Researcher: The target is a helix-hairpin-helix motif protein from Burkholderiales: MKTALLRAMLAGGLLALAATAHAATEVNTATQSELESIHGLGVTRVEQILAEREHNGPYTDAADLAWRIPGLGRKSVRQLQENGLSINGQTAAPSPGN

The starting nanobody, numbered sequentially along its chain, is: EVQLVESGGGLVQPGGSLRLSCAASGGDTNLDNVGWFRQAPGKEREFVAAILESLDDTAYADSVKGRFTISADNSKNTAYLQMNSLKPEDTAVYYCAKRRALFKIDWGQGTLVTVSS

This is the structural model for those sequences.
């Protein structure tokens, strides 16, 4: 008589959003080792990014990063964002619009 | 080092257009690494638009996409920023800049754009 169990809640309706979002690595606050963990960033590029950040201040968006770091283009930075880099909170953007 | 001179700023009503020019002289006048930045009173300088490594590889801040167009004319050593559909929030001093190498950015002196009725 005393089995007032609420098993109707197990329908899993609550766990659908437990998706594991990998935390993006923010270029403006990341350490060297955190940036080196991004696929497509080698030690030399990471040193350039950190030094440029120190000399000329934080990056405002992907185009700012691409312009300030020699050898990075818009496509390369977008790929870094797809690999987990964020730039001022911006991650991989929907692309076709330019 | 290169000298950069901006021009074309002024007072314009909302919805209006202006074309800024950035004339490069002296040093390396290559226009494949030119950028436009702006600084409103009391705010940090922010990126607006740039040519990235080639004249057909351009990028824009989200706030100006579809309204502003960066271009360059190598025969005149001049880069341009065409600004359409201007809004009061576009009011700022606009600077052009050239990146010569890592850490080496040459800045112009700026040109004031005021968007106000």
């Amino acid at each position: 008589m005393k089995t007032a169990l609420l098993r109707a809640m197990l329908a899993g309706g609550l766990l659908a959003l437990a998706a594991t979002a990998h935390a993006a690595t923010e270029v403006n606050t990341a350490t060297q080792s955190e940036l080196e963990s991004i696929h497509g960033l080698g030690v030399t590029r990471v040193e350039q990014i950190l030094a440029e950040r120190e000399h000329n201040g934080p990056y405002t968006d992907a185009a700012d990063l691409a312009w300030r770091i020699p050898g990075l283009g818009r496509k390369s930075v977008r790929q870094l964002q797809e690999n987990g880099l964020s730039i001022n909170g911006q991650t991989a953007a929907p692309s076709p619009g330019n | 080092e290169v000298q950069l001179v901006e021009s074309g700023g002024g007072l314009v009503q909302p919805g209006g257009s202006l074309r800024l020019s950035c004339a490069a002289s002296g040093g390396d006048t290559n226009l494949d690494n030119v950028g436009w930045f702006r600084q409103a009173p009391g705010k940090e300088r922010e990126f607006v638009a740039a040519i990235l490594e080639s004249l057909d590889d351009t990028a824009y801040a989200d706030s100006v996409k579809g309204r502003f167009t960066i271009s360059a004319d190598n025969s005149k050593n001049t880069a341009y920023l065409q600004m359409n559909s201007l809004k009061p929030e576009d009011t700022a001093v606009y600077y052009c800049a050239k990146r010569r190498a890592l850490f080496k950015i040459d800045w112009g002196q700026g040109t004031l754009v005021t968007v106000s009725s």

Where is the site?

Modeller: It spans the target's helical residues Glu52, Asn56, Ala63, Asp64, Ala66, Trp67, Arg68 and Arg74, and loop residues Pro58, Thr60, Asp61, Ile69 and Pro70. The starting nanobody has no reliable placement. All structures and binding effects here are computed, not measured.

Researcher: Might Leu52→Arg in the binder's CDR2, with Ala97→Arg and Phe103→Trp in CDR3, weaken binding?

Modeller: Yes, it is predicted to be weaker. The mutations add positive charge and bulk, but neither version docks convincingly, so contacts cannot explain it.

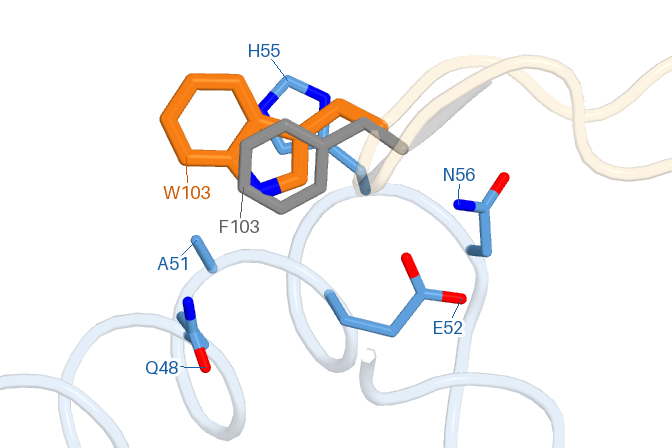
Phe103→Trp near the target's Glu52, His55 and Asn56, with the old side chain gray, the new one orange and target residues blue. In every panel, a dashed line is a polar contact in that particular model; a bond that most other predictions lack is treated as absent in the text.

Researcher: Is the mutant with Leu52→Val, Ala59→Trp and Leu102→Ala a poorer binder than the parent sequence?

Modeller: Yes, poorer in the predictions. Trimming leucines in CDR2 and CDR3 while adding a large CDR2 ring leaves the placement unresolved.

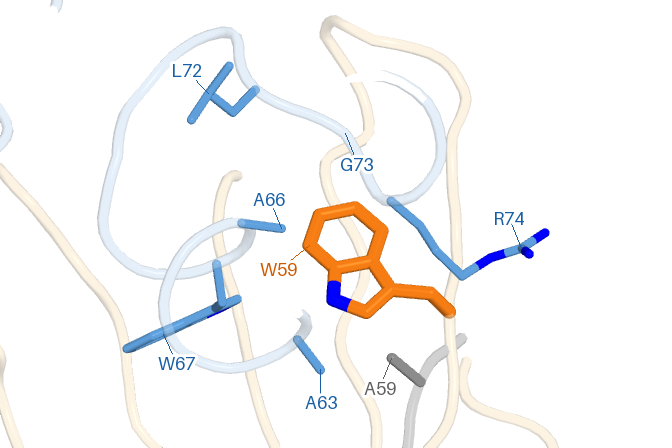
Ala59→Trp with the target's Ala66, Trp67 and Arg74.

Researcher: Suppose someone swaps in Asn33→Glu in CDR1 and Arg99→Tyr in CDR3. An upgrade?

Modeller: No, a predicted downgrade. Both make the binder more negative, but there are no dependable contacts to interpret.

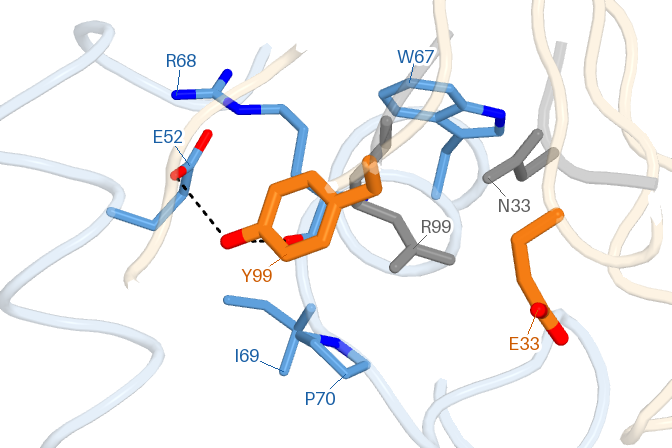
Arg99→Tyr and Asn33→Glu with the target's Trp67, Arg68 and Pro70.

Researcher: Claim: with Ala50→Pro and Glu53→Gln in CDR2, the mutant and parent sequence bind about equally. True or false?

Modeller: False; the mutant is expected to bind worse. Proline restricts the backbone and glutamine removes a charge, though the docking is too uncertain to blame either.

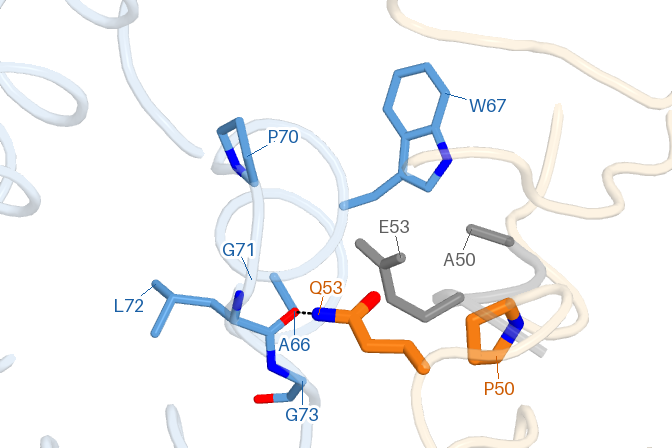
Glu53→Gln and Ala50→Pro with the target's Ala66, Trp67 and Pro70.

Researcher: I wonder whether Leu52→Lys with Phe103→Glu makes a weaker binder.

Modeller: Yes, weaker as modelled. Hydrophobic side chains in CDR2 and CDR3 become charged, and the binder still finds no definite position.

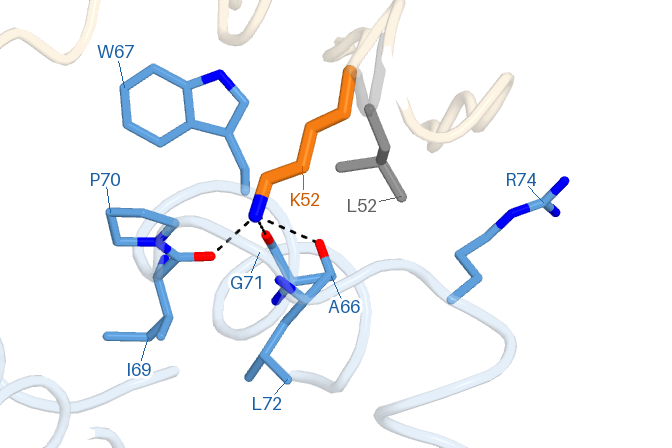
Leu52→Lys with the target's Ala66, Trp67 and Arg74.

Researcher: Do Asn33→Glu, Arg99→Trp and Ile105→Tyr give a poorer binder?

Modeller: Yes, computed binding is poorer. Aromatic rings in CDR3 could offer packing surface, but no trustworthy interface appears.

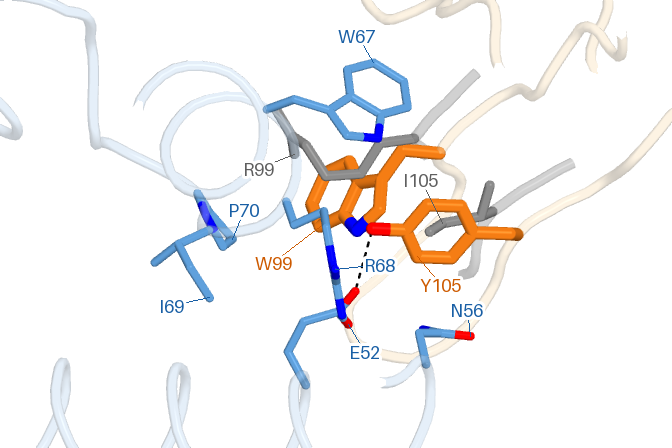
Arg99→Trp and Ile105→Tyr with the target's Asn56, Trp67 and Arg68.

Researcher: Would Thr58→Tyr in CDR2 with Arg99→Ile be an upgrade?

Modeller: No, a predicted downgrade, again without a settled arrangement. Each mutant replacing Arg99 fares worse, though each carries other mutations too.

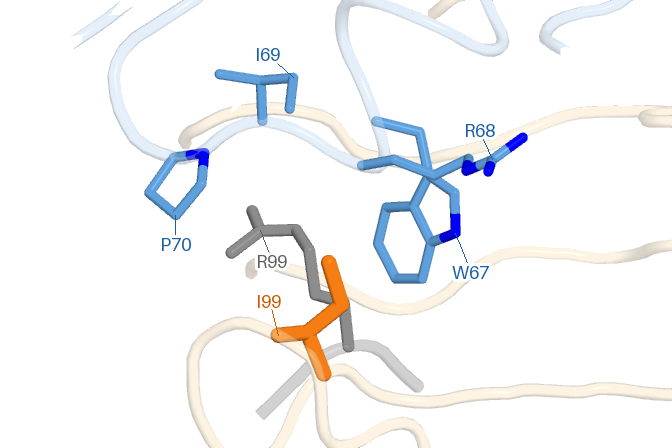
Arg99→Ile with the target's Trp67, Arg68 and Pro70.

Researcher: True or false: Ala97→Leu with Leu102→Lys in CDR3 leaves binding about equal?

Modeller: False; modelled binding is worse. One position gains bulk and the other charge, with no reliable contacts to say why it suffers. The starting design remains the parent sequence.

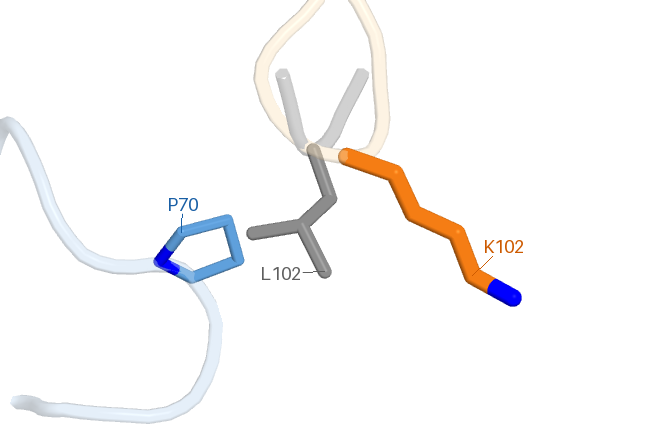
Leu102→Lys near the target's Pro70, with the old binder laid onto the new pose.

Researcher: Might Phe103→Gly with Lys104→Pro in CDR3 weaken binding?

Modeller: Not weaker; it is predicted to be far stronger, and becomes the parent sequence. The binder now docks in a defined way, yet neither new residue holds a lasting target contact. Glycine allows unusual backbone angles and proline fixes a bend, so the pair may reshape CDR3 to let other residues reach the target. Their contributions cannot be separated.

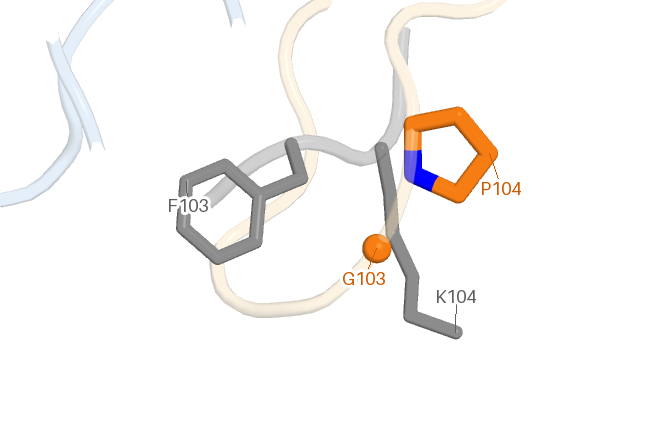
Phe103→Gly and Lys104→Pro, with the old binder laid onto the new pose and no target residue close enough to draw.

Researcher: Is the CDR2 mutant with Leu52→Ile and Thr58→Ser a poorer binder than this parent sequence?

Modeller: Yes, far poorer by prediction. In the parent sequence, Leu52 rests against the target's Ala66, Trp67 and Arg74, and Thr58 makes a backbone hydrogen bond to that arginine. The mutant loses its defined placement. Serine retains the backbone groups, so isoleucine's different branching or the loss of threonine's methyl may disturb the fit.

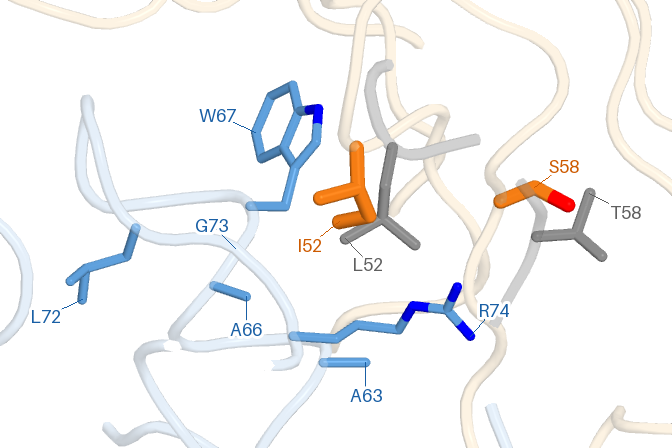
Leu52→Ile and Thr58→Ser with the target's Ala66, Trp67 and Arg74.

Researcher: Suppose Ala50→Tyr and Ile51→Trp go into CDR2. An upgrade?

Modeller: Yes, a predicted upgrade, and both carry forward. Ala50 touches the target's Trp67, whereas Tyr50 also reaches its Ala63. Ile51's backbone hydrogen bond to that tryptophan disappears, and Trp51 makes no persistent contact. The binder's Asn33 trades a backbone hydrogen bond to the tryptophan for a side-chain one, while Leu52 leaves the target's Arg74. Tyrosine's broader packing may outweigh the losses.

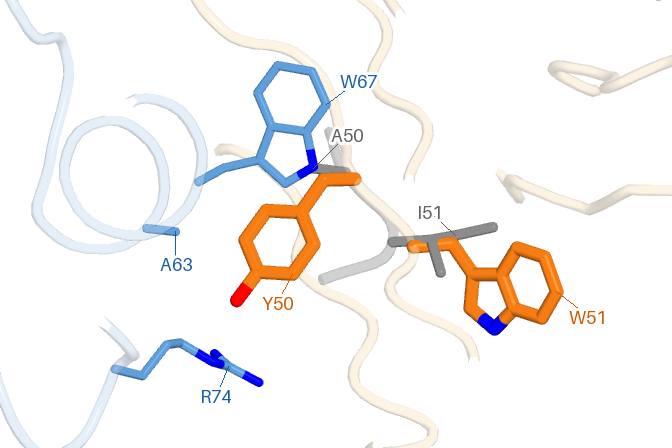
Ala50→Tyr and Ile51→Trp with the target's Ala63, Trp67 and Arg74.

Researcher: Claim: Gly35→Met in CDR1 with Ile105→Tyr in CDR3 binds about as well as the parent sequence. True or false?

Modeller: False; it is expected to bind far worse. Gly35 grazes the target's Trp67, and Ile105 lies against its Trp67 and Arg68. With both enlarged, the docking becomes unreliable, perhaps because the tryptophan is crowded out.

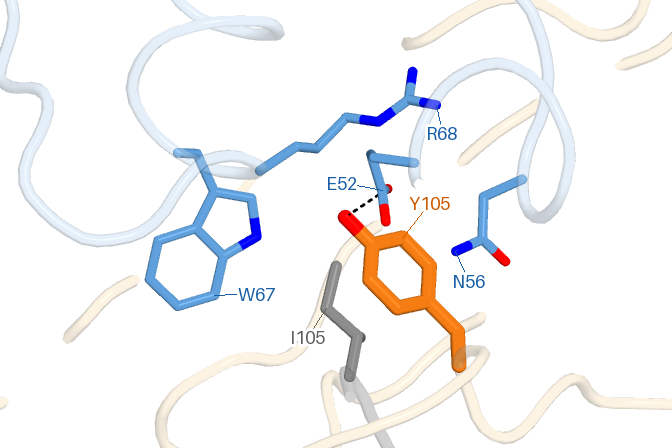
Ile105→Tyr with the target's Asn56, Trp67 and Arg68.

Researcher: Could you tell me whether Asn33→Ser with Trp51→Ile weakens binding?

Modeller: It is stronger in the predictions, so this becomes the parent sequence. Ser33 hydrogen-bonds to the target's Trp67 just as Asn33 does, and neither residue at 51 makes steady contact. Those contacts do not explain the gain, but it suggests Trp51 is dispensable.

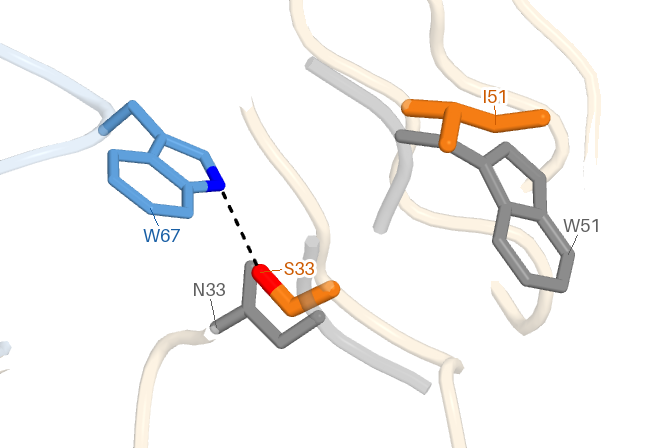
Asn33→Ser and Trp51→Ile with the target's Trp67.

Researcher: Is the mutant with Asn30→Ser in CDR1 and Leu52→Phe a poorer binder?

Modeller: No, it is modelled as about equivalent, and the parent sequence stays. Neither position consistently touches the target before or after, which fits the lack of effect.

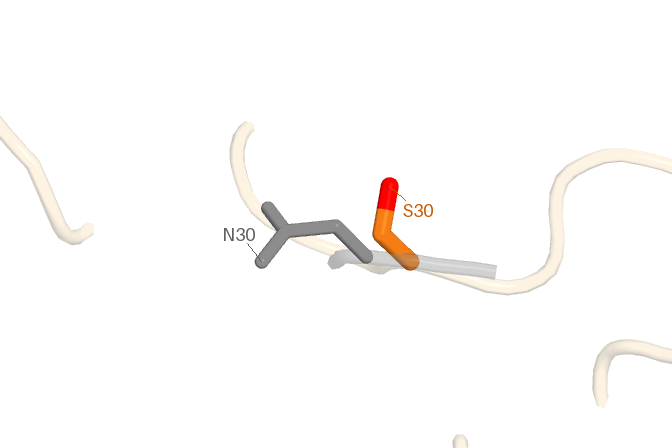
Asn30→Ser, with no target residue close enough to draw.

Researcher: Would Asp32→Asn in CDR1, with Tyr50→Ala and Leu52→Phe, be an upgrade?

Modeller: Yes, a computed upgrade, and all three carry forward. Tyr50 lies against the target's Ala63, Trp67 and Arg74, hydrogen-bonding to the arginine; Ala50 keeps only the tryptophan. Phe52 now covers that patch plus the target's Ala66, and Ile51 regains its backbone hydrogen bond. Ser33 loses its hydrogen bond, Phe47 leaves the target's Asp61, and Arg99 leaves its Pro70.

Since Phe52 makes no steady contact alongside Tyr50, shrinking position 50 plausibly gives its ring room. Position 32 stays out of contact, though removing its charge could also contribute.

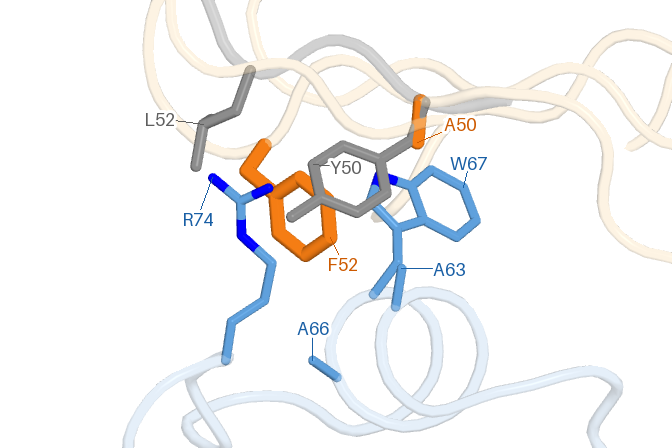
Tyr50→Ala and Leu52→Phe with the target's Ala63, Ala66, Trp67 and Arg74.

Researcher: True or false: reverting with Ser33→Asn, Phe52→Leu and Gly103→Phe leaves binding about equal?

Modeller: False; predicted binding is far worse, with no clear docking left. Ser33 only brushes the target's Trp67, and Gly103 has no stable contact, but Phe52 covers a broad patch. Losing that ring or altering CDR3's shape could be responsible. An earlier parent sequence docks with Asn33 and Leu52, which casts suspicion on Phe103.

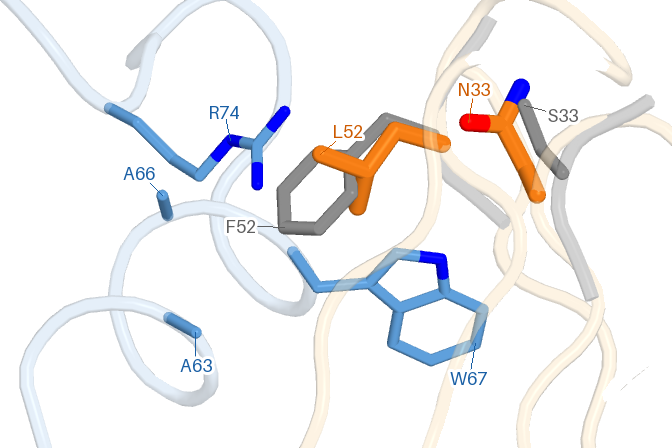
Phe52→Leu and Ser33→Asn with the target's Ala63, Ala66, Trp67 and Arg74, the mutant laid onto the earlier design's pose.

Researcher: Might Gly35→Glu with Ala97→Leu make a weaker binder?

Modeller: Yes, far weaker as modelled. Gly35 skims the target's Trp67 and Ala97 sits against it, while the mutant has no dependable placement. These small residues probably leave a hollow for the ring, which larger ones would fill. Glutamate might also bury a charge.

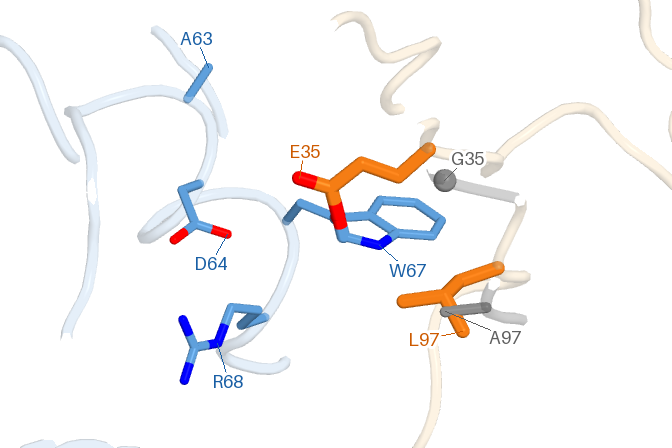
Gly35→Glu and Ala97→Leu with the target's Asp64, Trp67 and Arg68.

Researcher: Does Phe52→Leu with Lys98→Arg in CDR3 give a poorer binder?

Modeller: Yes, it is predicted to be far poorer. Leu52 retains the target's Arg74 but loses its Ala63, Ala66 and Trp67. The binder's Ala59 also leaves that arginine, although Ser33 regains its hydrogen bond to the tryptophan. Position 98 hardly touches the target either way, so lost aromatic packing is the likelier cause, though it is not isolated.

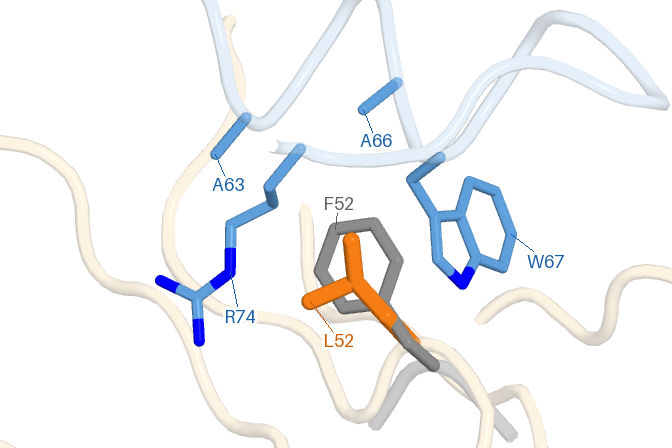
Phe52→Leu with the target's Ala63, Ala66, Trp67 and Arg74.

Researcher: Which design is best overall?

Modeller: The one carrying Asp32→Asn, Asn33→Ser, Leu52→Phe, Phe103→Gly and Lys104→Pro. It is predicted to bind far better than the start, with a confidently modelled interface: EVQLVESGGGLVQPGGSLRLSCAASGGDTNLNSVGWFRQAPGKEREFVAAIFESLDDTAYADSVKGRFTISADNSKNTAYLQMNSLKPEDTAVYYCAKRRALGPIDWGQGTLVTVSS

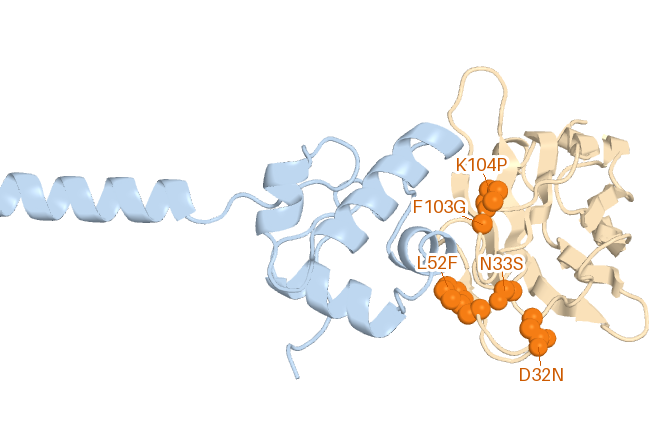
The final complex, with the target pale blue, the binder pale orange and side chains differing from the start as orange spheres.

Researcher: What does this target want from a binder?

Modeller: The predictions favor a largely hydrophobic cradle for the target's Trp67, formed by the binder's Phe37, Ala50, Phe52, Ala97, Arg99 and Ile105. Hydrogen bonds from Ile51's backbone to that residue, and from Arg99 to its backbone, secure it. The target's Arg74 takes a salt bridge from Asp57, a backbone hydrogen bond from Thr58, and packing from Phe52 and Ala59.

The framework extends the interface: Phe47 meets the target's Thr60, Ala63 and Asp64, Glu44 its Pro58, and Trp107 hydrogen-bonds to its Asn56. Phe37 and Ile105 also rest on its Arg68.

In the binder, the predictions favor small residues at 35 and 97, an aromatic ring at 52 paired with alanine at 50, and Gly103 with Pro104, probably for loop shape. They disfavor added bulk at 35, 97 or 105 and a smaller side chain at 52, though each of these lessons comes from combined mutations.